# Reading side-chain replacements in a minibinder against a tail assembly chaperone

The target was a tail assembly chaperone from Candidatus Desulfatibia profunda, and the sequence used may represent one domain of the protein.

Target sequence: MDIETISELIAEGALFDSRGFSIVKVTKDGISQSKKLPIKSTGVAEFQEKLSGKAPKPPRTFERIKKDSDEGRKMGLKHDQMMTVFDVTDDEYVNALEKHTQEFLWQIAIFALDLKWKKADGNEAKTFDEKKEVLKSNGITGHHIDKIYNDVILLTQFAEDRQDFLSKNS

The site spanned several target helices and an adjoining stretch of strand and loop. Facing it was a three-helix minibinder of 74 residues.

Starting binder sequence: MSRFEKVKEKANKVIEDLEEQGYISDKFSVFASMLILSLIKEFEEKGDPNDSEDERIFRLFMKFLDKIKKRRLK

Modelled complex:
Amino acid sequence: MDIETISELIAEGALFDSRGFSIVKVTKDGISQSKKLPIKSTGVAEFQEKLSGKAPKPPRTFERIKKDSDEGRKMGLKHDQMMTVFDVTDDEYVNALEKHTQEFLWQIAIFALDLKWKKADGNEAKTFDEKKEVLKSNGITGHHIDKIYNDVILLTQFAEDRQDFLSKNS
Amino acid sequence: MSRFEKVKEKANKVIEDLEEQGYISDKFSVFASMLILSLIKEFEEKGDPNDSEDERIFRLFMKFLDKIKKRRLK
Repeated sequence: MDIETISELIAEGALFDSRGFSIVKVTKDGISQSKKLPIKSTGVAEFQEKLSGKAPKPPRTFERIKKDSDEGRKMGLKHDQMMTVFDVTDDEYVNALEKHTQEFLWQIAIFALDLKWKKADGNEAKTFDEKKEVLKSNGITGHHIDKIYNDVILLTQFAEDRQDFLSKNS
Repeated sequence: MSRFEKVKEKANKVIEDLEEQGYISDKFSVFASMLILSLIKEFEEKGDPNDSEDERIFRLFMKFLDKIKKRRLK
């Protein structure tokens, strides 16, 4: 009876659900220290897709576009027609999208951080907001989150550029 | 080439150029990518592909970028 077959499969099964580290510099009492935070790839791509799908949508109106207007000429219109128009510069929309993007980065980073999450009282931090406060209380700020996010993306992708990202999320 | 690939390439090039010039952070790059993907989704839901849609999407994308450049980007 040969038992080696199972161990060989285990060695190959870890290549695409890897674990890694993100190194961030945290300043405390004027002294910068490097911290090595464990991160994971498991489930990240699926969670990222879910969050991307919740992005705010630009306001839309239904407007009559004249064929002789700047827009009508650029579109090659033969007749005035009613068309859907998107207002991508609406301040409320821009604010909502920026807020969503900021939360997106925090959500991905926290999801991928492979930590034991404890609040100041010693109890487990369970919710996103609780975990975010644990990070902030340890000196983790937005630029650290940007770094962690990038490291998580690299862990989940084979050194892909932004064009690959956009193509996969069409 | 899939639908809207040309506008994705143009948008990605604009974002890369801004990153190389140091005008945007990683957060801004994600922000701009969220917009372009949202616009593509809205135009796909109309169900009417034509050559002018890519140009419309890109013009909206550039209008958005101009707006956020004028706002307080940090």

Binder helix 2 lay along the target helix bearing Leu97, Thr101 and Phe104. Binder helix 3 followed the target segment from Thr84 to Val94, while helix 1 reached the target's C-terminal end.

All structures and binding outcomes here were computed predictions, and none was measured in an experiment. Each variant was made from the best design so far, called the parent, and compared with it. Every replacement was in the binder.

## Lys41Tyr

Lys41, on binder helix 2, only grazed target Gly53. Replacing it with tyrosine decreased predicted affinity, so the parent was kept. The tyrosine made no more of Gly53, but the binder shifted and lost contacts, including those of its Met34 with target Ser52 and its Leu39 with target Val88. The ring may have disturbed the fit without adding useful packing.

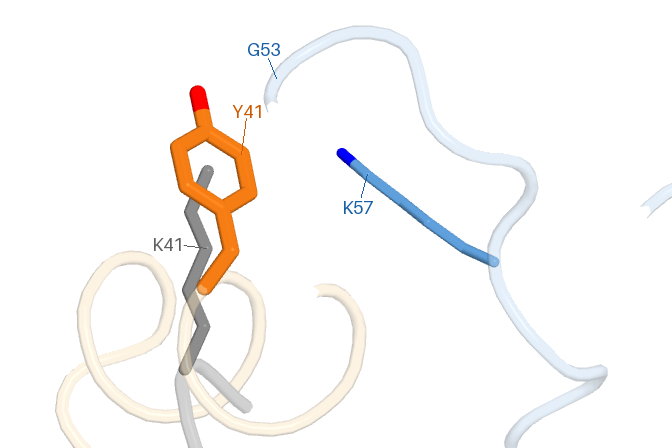
Lys41Tyr near target Gly53 and Lys57, with the old side chain in gray, the new one in orange and target residues in blue. The close-ups each come from a single predicted structure, whose polar contacts are dashed; only those that persist from model to model count as bonds in the text.

## Phe64Leu and Arg71Ile

On binder helix 3, Phe64 rested against target Val88, Val94 and Leu97. Binder Arg71 touched target Val94, hydrogen-bonded to Asn95 and formed a salt bridge with Glu98. Changing them to leucine and isoleucine was predicted to impair binding severely, and both replacements were discarded.

Leu64 reached only target Val88, and Ile71 had no lasting partner. Reduced hydrophobic coverage and lost polar bonds were both plausible causes, but this variant could not separate them.

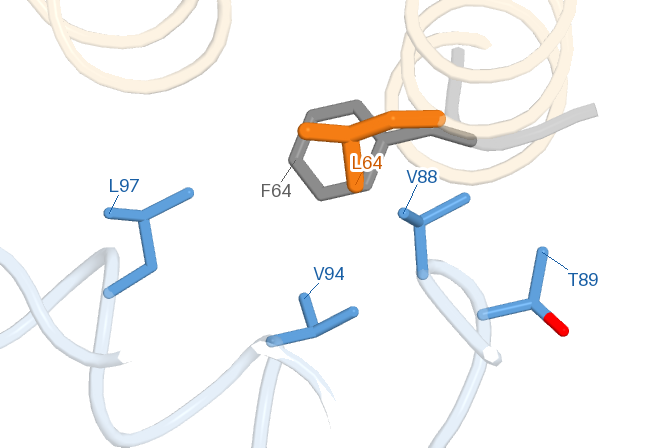
Phe64Leu beside target Val88, Thr89, Val94 and Leu97.

## Lys67Gln

Binder Lys67, on helix 3, lay against target Thr89 and made a salt bridge with Asp91. With glutamine there, predicted affinity decreased sharply, and lysine was retained. The variant could not be placed reliably on the target. Glutamine is shorter and neutral, so loss of the charge pair was a likely cause.

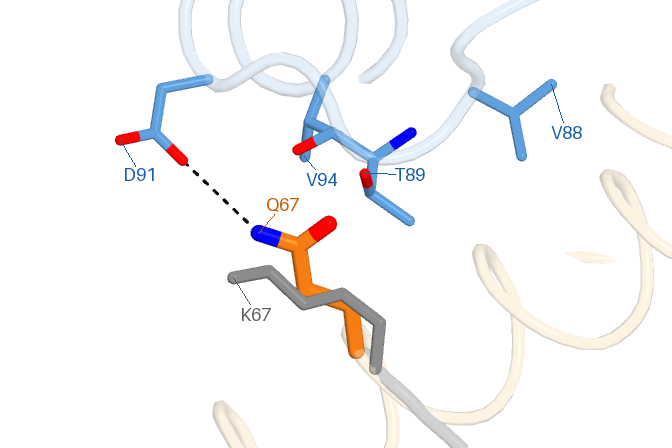
Lys67Gln with target Val88, Thr89, Asp91 and Val94.

## Asp26Leu and Ser33Tyr

These replacements both fell on binder helix 2, where Asp26 touched and hydrogen-bonded to target Asn150, and Ser33 brushed target Arg162 and Leu166. Predicted affinity stayed about the same, and the parent remained.

Leu26 packed against target Tyr149 and Asn150 without the hydrogen bond, while Tyr33 found no consistent contact. New packing may have offset the lost bond, although the individual effects were unknown.

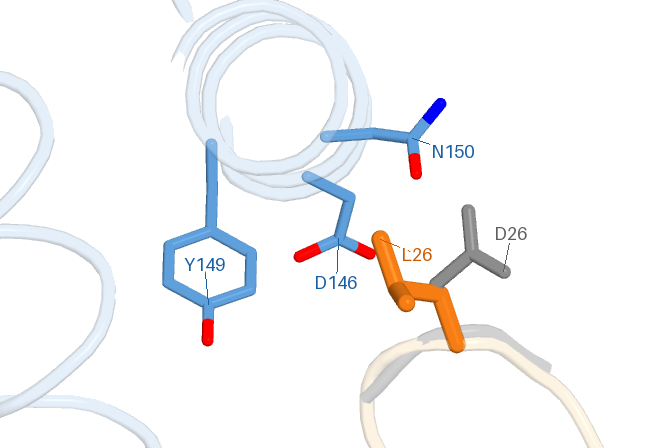
Asp26Leu facing target Asp146, Tyr149 and Asn150.

## Arg59Lys

Arg59 of binder helix 3 formed a salt bridge with target Glu71 and lay against target Lys74, despite their like charges. Lysine in its place was predicted to impair binding and was not adopted.

Lys59 held no persistent contact, and binder Arg56 lost its packing with target Met75. Positive charge alone seemed insufficient: arginine's longer reach and broad guanidinium group probably helped it engage the glutamate.

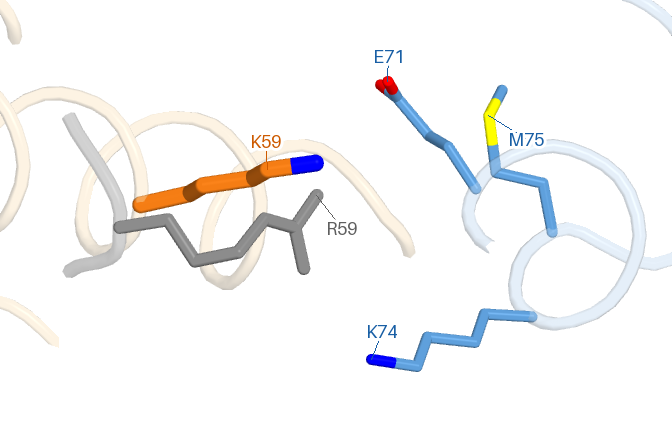
Arg59Lys near target Glu71, Lys74 and Met75.

## Arg59Val and Lys67Arg

This variant changed two salt-bridging residues of binder helix 3: Arg59, the partner of target Glu71, and Lys67, the partner of target Asp91. A large decrease in predicted affinity followed, and neither replacement was kept.

No dependable binding arrangement emerged. Valine could not supply a salt bridge, and arginine may have fitted poorly where lysine had been, but the loss could not be assigned to either alone.

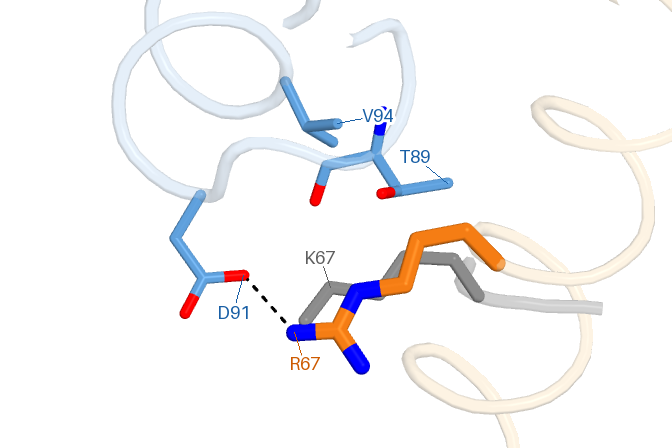
Lys67Arg beside target Thr89, Asp91 and Val94.

## Lys63Thr

Binder Lys63, also on helix 3, leaned on Thr89 in a target loop. Threonine was predicted to impair binding greatly, leaving the parent in place.

Thr63 touched target Val88 instead. Binder Leu35 lost its own contact with that valine, and binder Asp26 parted from target Asn150. The short, branched side chain may have lacked lysine's reach, and threonine is also generally less favorable in a helix.

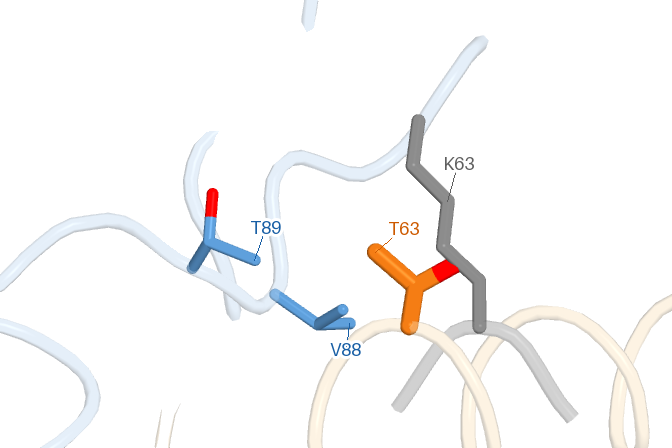
Lys63Thr next to target Val88 and Thr89.

## Glu42Tyr

On binder helix 2, Glu42 packed against target Lys57 and Phe86 and formed a salt bridge with the lysine. Predicted affinity decreased steeply when it became tyrosine, and the variant was dropped. Its position on the target was too uncertain for contacts to be read. A bulky neutral ring probably made a poor substitute for a carboxylate beside a positive charge.

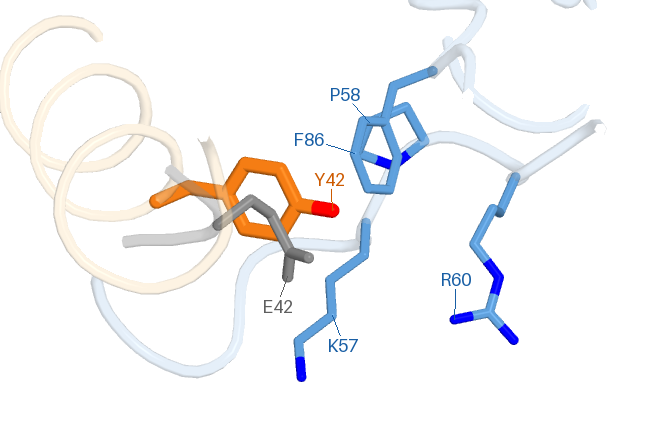
Glu42Tyr among target Lys57, Pro58, Arg60 and Phe86.

## Glu42His

The same binder glutamate, with its contacts to target Lys57 and Phe86, was next changed to histidine. This was predicted to impair binding severely, so glutamate stayed.

His42 still touched target Phe86, but the salt bridge disappeared and the binder shifted. Together with the tyrosine result, this suggested that the position needed negative charge, which neither ring could offer.

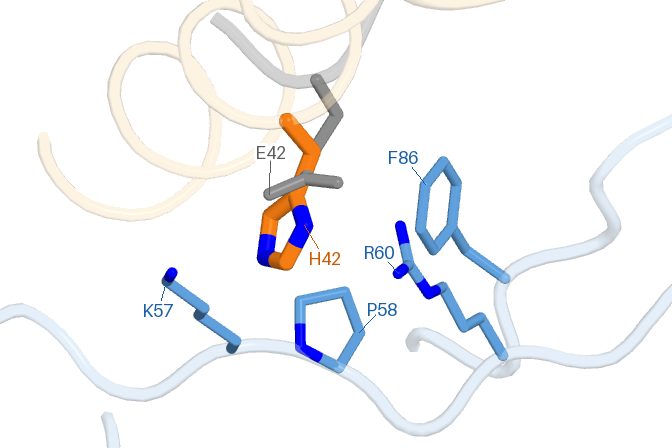
Glu42His among target Lys57, Pro58, Arg60 and Phe86.

## Lys8Met

Lys8, on binder helix 1, touched target Leu166. Methionine left predicted affinity essentially unchanged and was not carried forward. Met8 made no stable contact. Elsewhere, binder Leu39 gained target Phe86, while binder Asp26 and Leu35 lost target Asn150 and Leu97, respectively. The lysine's contact appeared to contribute little.

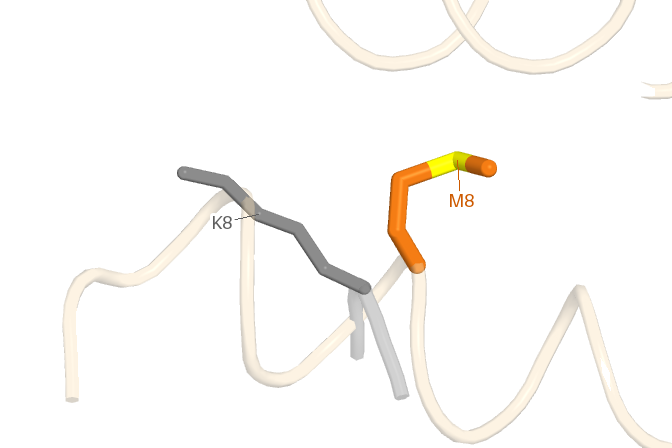
Lys8Met, with the parent laid onto the new pose and no target residue close enough to be drawn.

## Leu39Phe

Binder Leu39, on helix 2, sat against target Val88. Enlarging it to phenylalanine greatly decreased predicted affinity, and leucine was kept. The prediction gave no trustworthy placement for this variant. Since both side chains are hydrophobic, the ring's size or shape was the likelier problem.

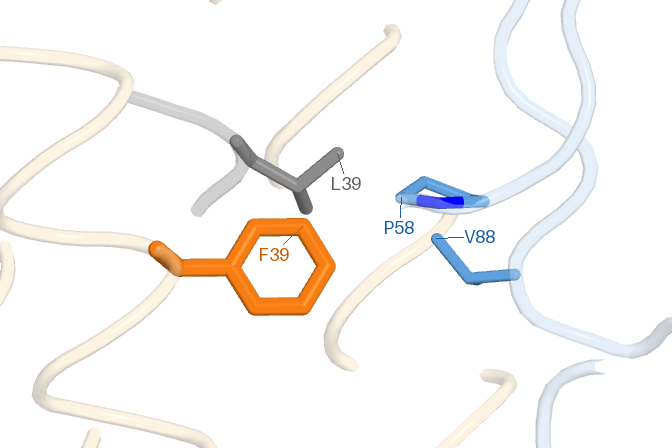
Leu39Phe near target Pro58 and Val88.

## Leu60Phe

From binder helix 3, Leu60 contacted both Phe86 and Val88 of the target. Phenylalanine here was predicted to impair binding heavily and was rejected. Without a reliable complex the cause remained uncertain, but a rigid ring may have crowded a space that leucine already filled.

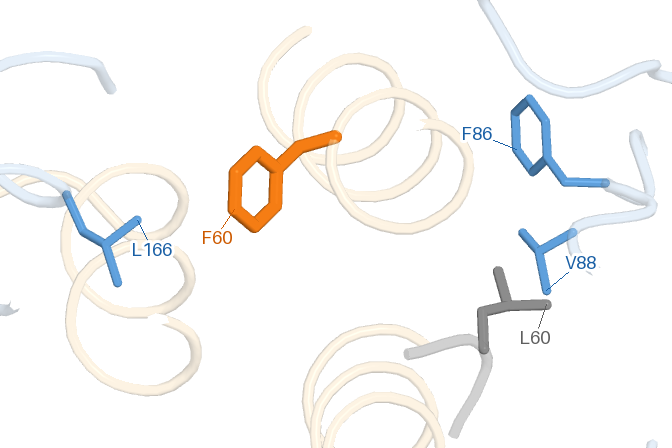
Leu60Phe laid onto the parent's pose, with target Phe86, Val88 and Leu166.

## Lys27Gly

Lys27 of binder helix 2 lay across target Gln102 and Leu105, and glycine removed its side chain altogether. Predicted affinity hardly moved, and the parent was retained.

Gly27 only skimmed target Thr101, Leu105 and Asp146. Binder Asp26 left target Asn150 for the similarly charged Asp146. The lysine's packing thus seemed dispensable: a visible contact need not be an important one.

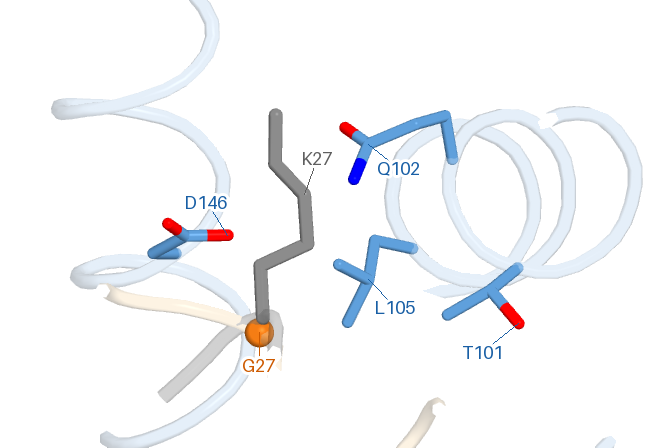
Lys27Gly with target Thr101, Gln102, Leu105 and Asp146.

## Leu60Lys

Binder Leu60, the helix 3 partner of target Phe86 and Val88, was changed to lysine. The result was a large decrease in predicted affinity, and leucine again stayed.

The variant had no well-defined docking position. Burying a charge against hydrophobic residues was probably costly. Alongside the phenylalanine result, this implied that both size and nonpolar character mattered here.

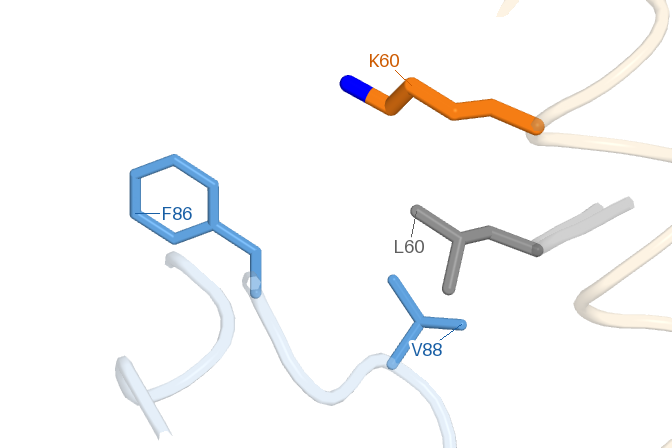
Leu60Lys facing target Phe86 and Val88.

## Asp26Thr

Binder Asp26, which touched and hydrogen-bonded to target Asn150 from helix 2, became threonine. Predicted affinity increased, and this variant became the parent.

Thr26 preserved both interactions and added packing against target Asp146 and Tyr149, although binder Phe31 lost target Thr101 and binder Leu35 lost target Leu97. Threonine probably suited this mixed surface by offering both a hydroxyl and a methyl group while removing negative charge near the target aspartate. The earlier leucine had also removed that charge, but its side chain could not hydrogen-bond.

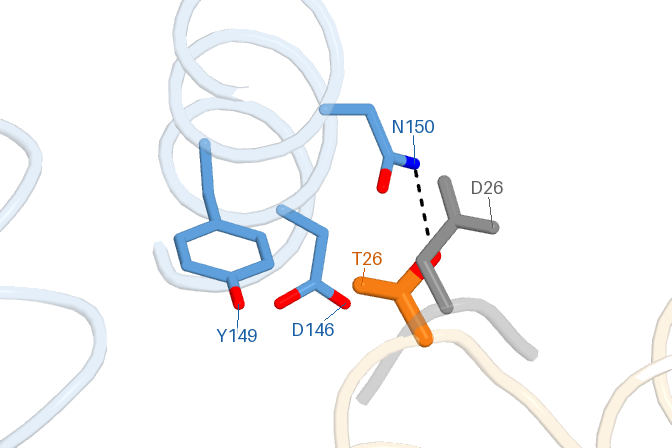
Asp26Thr facing target Asp146, Tyr149 and Asn150.

## Lys46Ile

In the parent carrying Thr26, binder Lys46 on helix 2 touched target Thr84. Isoleucine was predicted to improve binding and was carried forward.

Ile46 kept that contact and also reached target Phe86. A branched hydrocarbon likely covered this aromatic patch better than a flexible, charged lysine had.

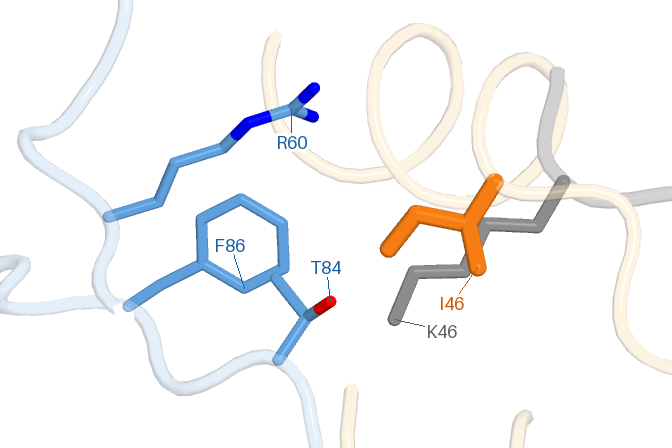
Lys46Ile beside target Arg60, Thr84 and Phe86.

## Phe31Gln and Phe64His

In the parent carrying Thr26 and Ile46, binder Phe31 on helix 2 contacted target Val94, Leu97 and Glu98. Binder Phe64 on helix 3 contacted target Val88, Val94 and Leu97. Replacing them with glutamine and histidine increased predicted affinity, and both replacements were kept.

Gln31 lay along target Leu97, Glu98 and Thr101. His64 packed against target Val88, Tyr93 and Val94 and hydrogen-bonded to the Val88 backbone. Some packing by binder Thr26 and Leu35 was lost. Unlike the earlier leucine, histidine retained a flat ring and added a polar bond, which may have helped. Neither replacement was tested alone, however, so the gain belonged to the pair.

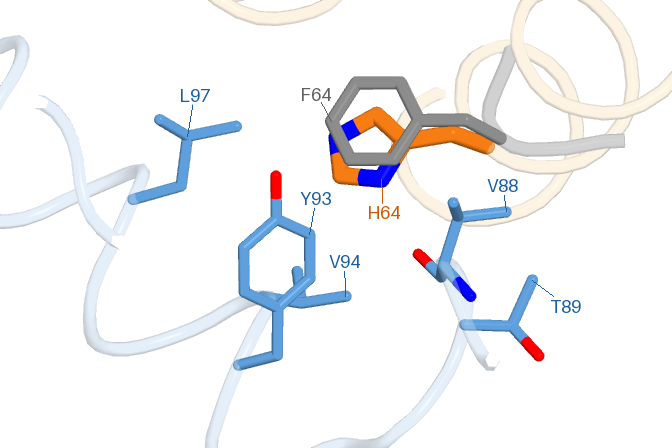
Phe64His with target Val88, Thr89, Tyr93, Val94 and Leu97.

## The design with Asp26Thr, Phe31Gln, Lys46Ile and Phe64His

That variant was the best overall. Its predicted affinity had increased greatly over the starting design, and its interface was modelled with confidence.

Final binder sequence: MSRFEKVKEKANKVIEDLEEQGYISTKFSVQASMLILSLIKEFEEIGDPNDSEDERIFRLFMKHLDKIKKRRLK

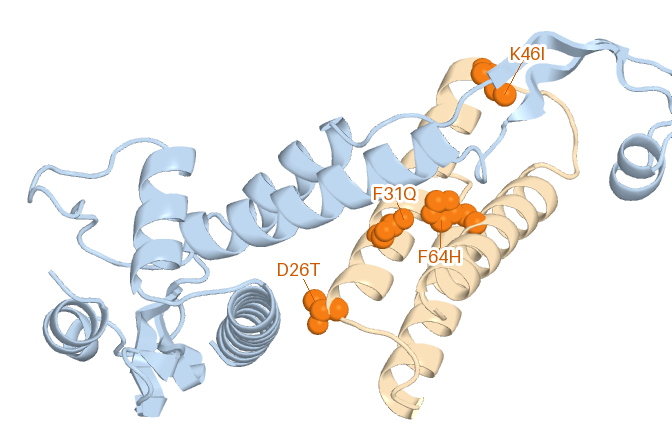
The whole final complex, with the target in pale blue, the binder in pale orange and side chains that differ from the start as orange spheres.

## What this target wanted from a binder

The predictions favored an interface carried by binder helices 2 and 3, with closely fitted hydrophobic side chains around target Phe86 and Val88. Binder Leu60 and Ile46 served there, alongside Phe43. Binder Val30 and Met34 covered target Phe104, and binder Arg56 hydrogen-bonded to the backbone of target Thr84, though these three and Phe43 were never varied.

Around this core, the predictions favored specific charge pairs: binder Glu42 with target Lys57 and Arg60, binder Arg59 with target Glu71, and binder Lys67 with target Asp91. They also preferred the long binder Lys63 against target Thr89. Side chains that could both pack and hydrogen-bond suited the mixed surfaces, as with binder Thr26 and, in combination with Gln31, His64.

The changes to avoid, by these predictions, were aromatic rings at binder positions 39, 41, 42 and 60, a positive charge at 60, shorter side chains at 59, 63 and 67, and the pairing of Leu64 with Ile71. Binder positions 8 and 27 appeared more forgiving.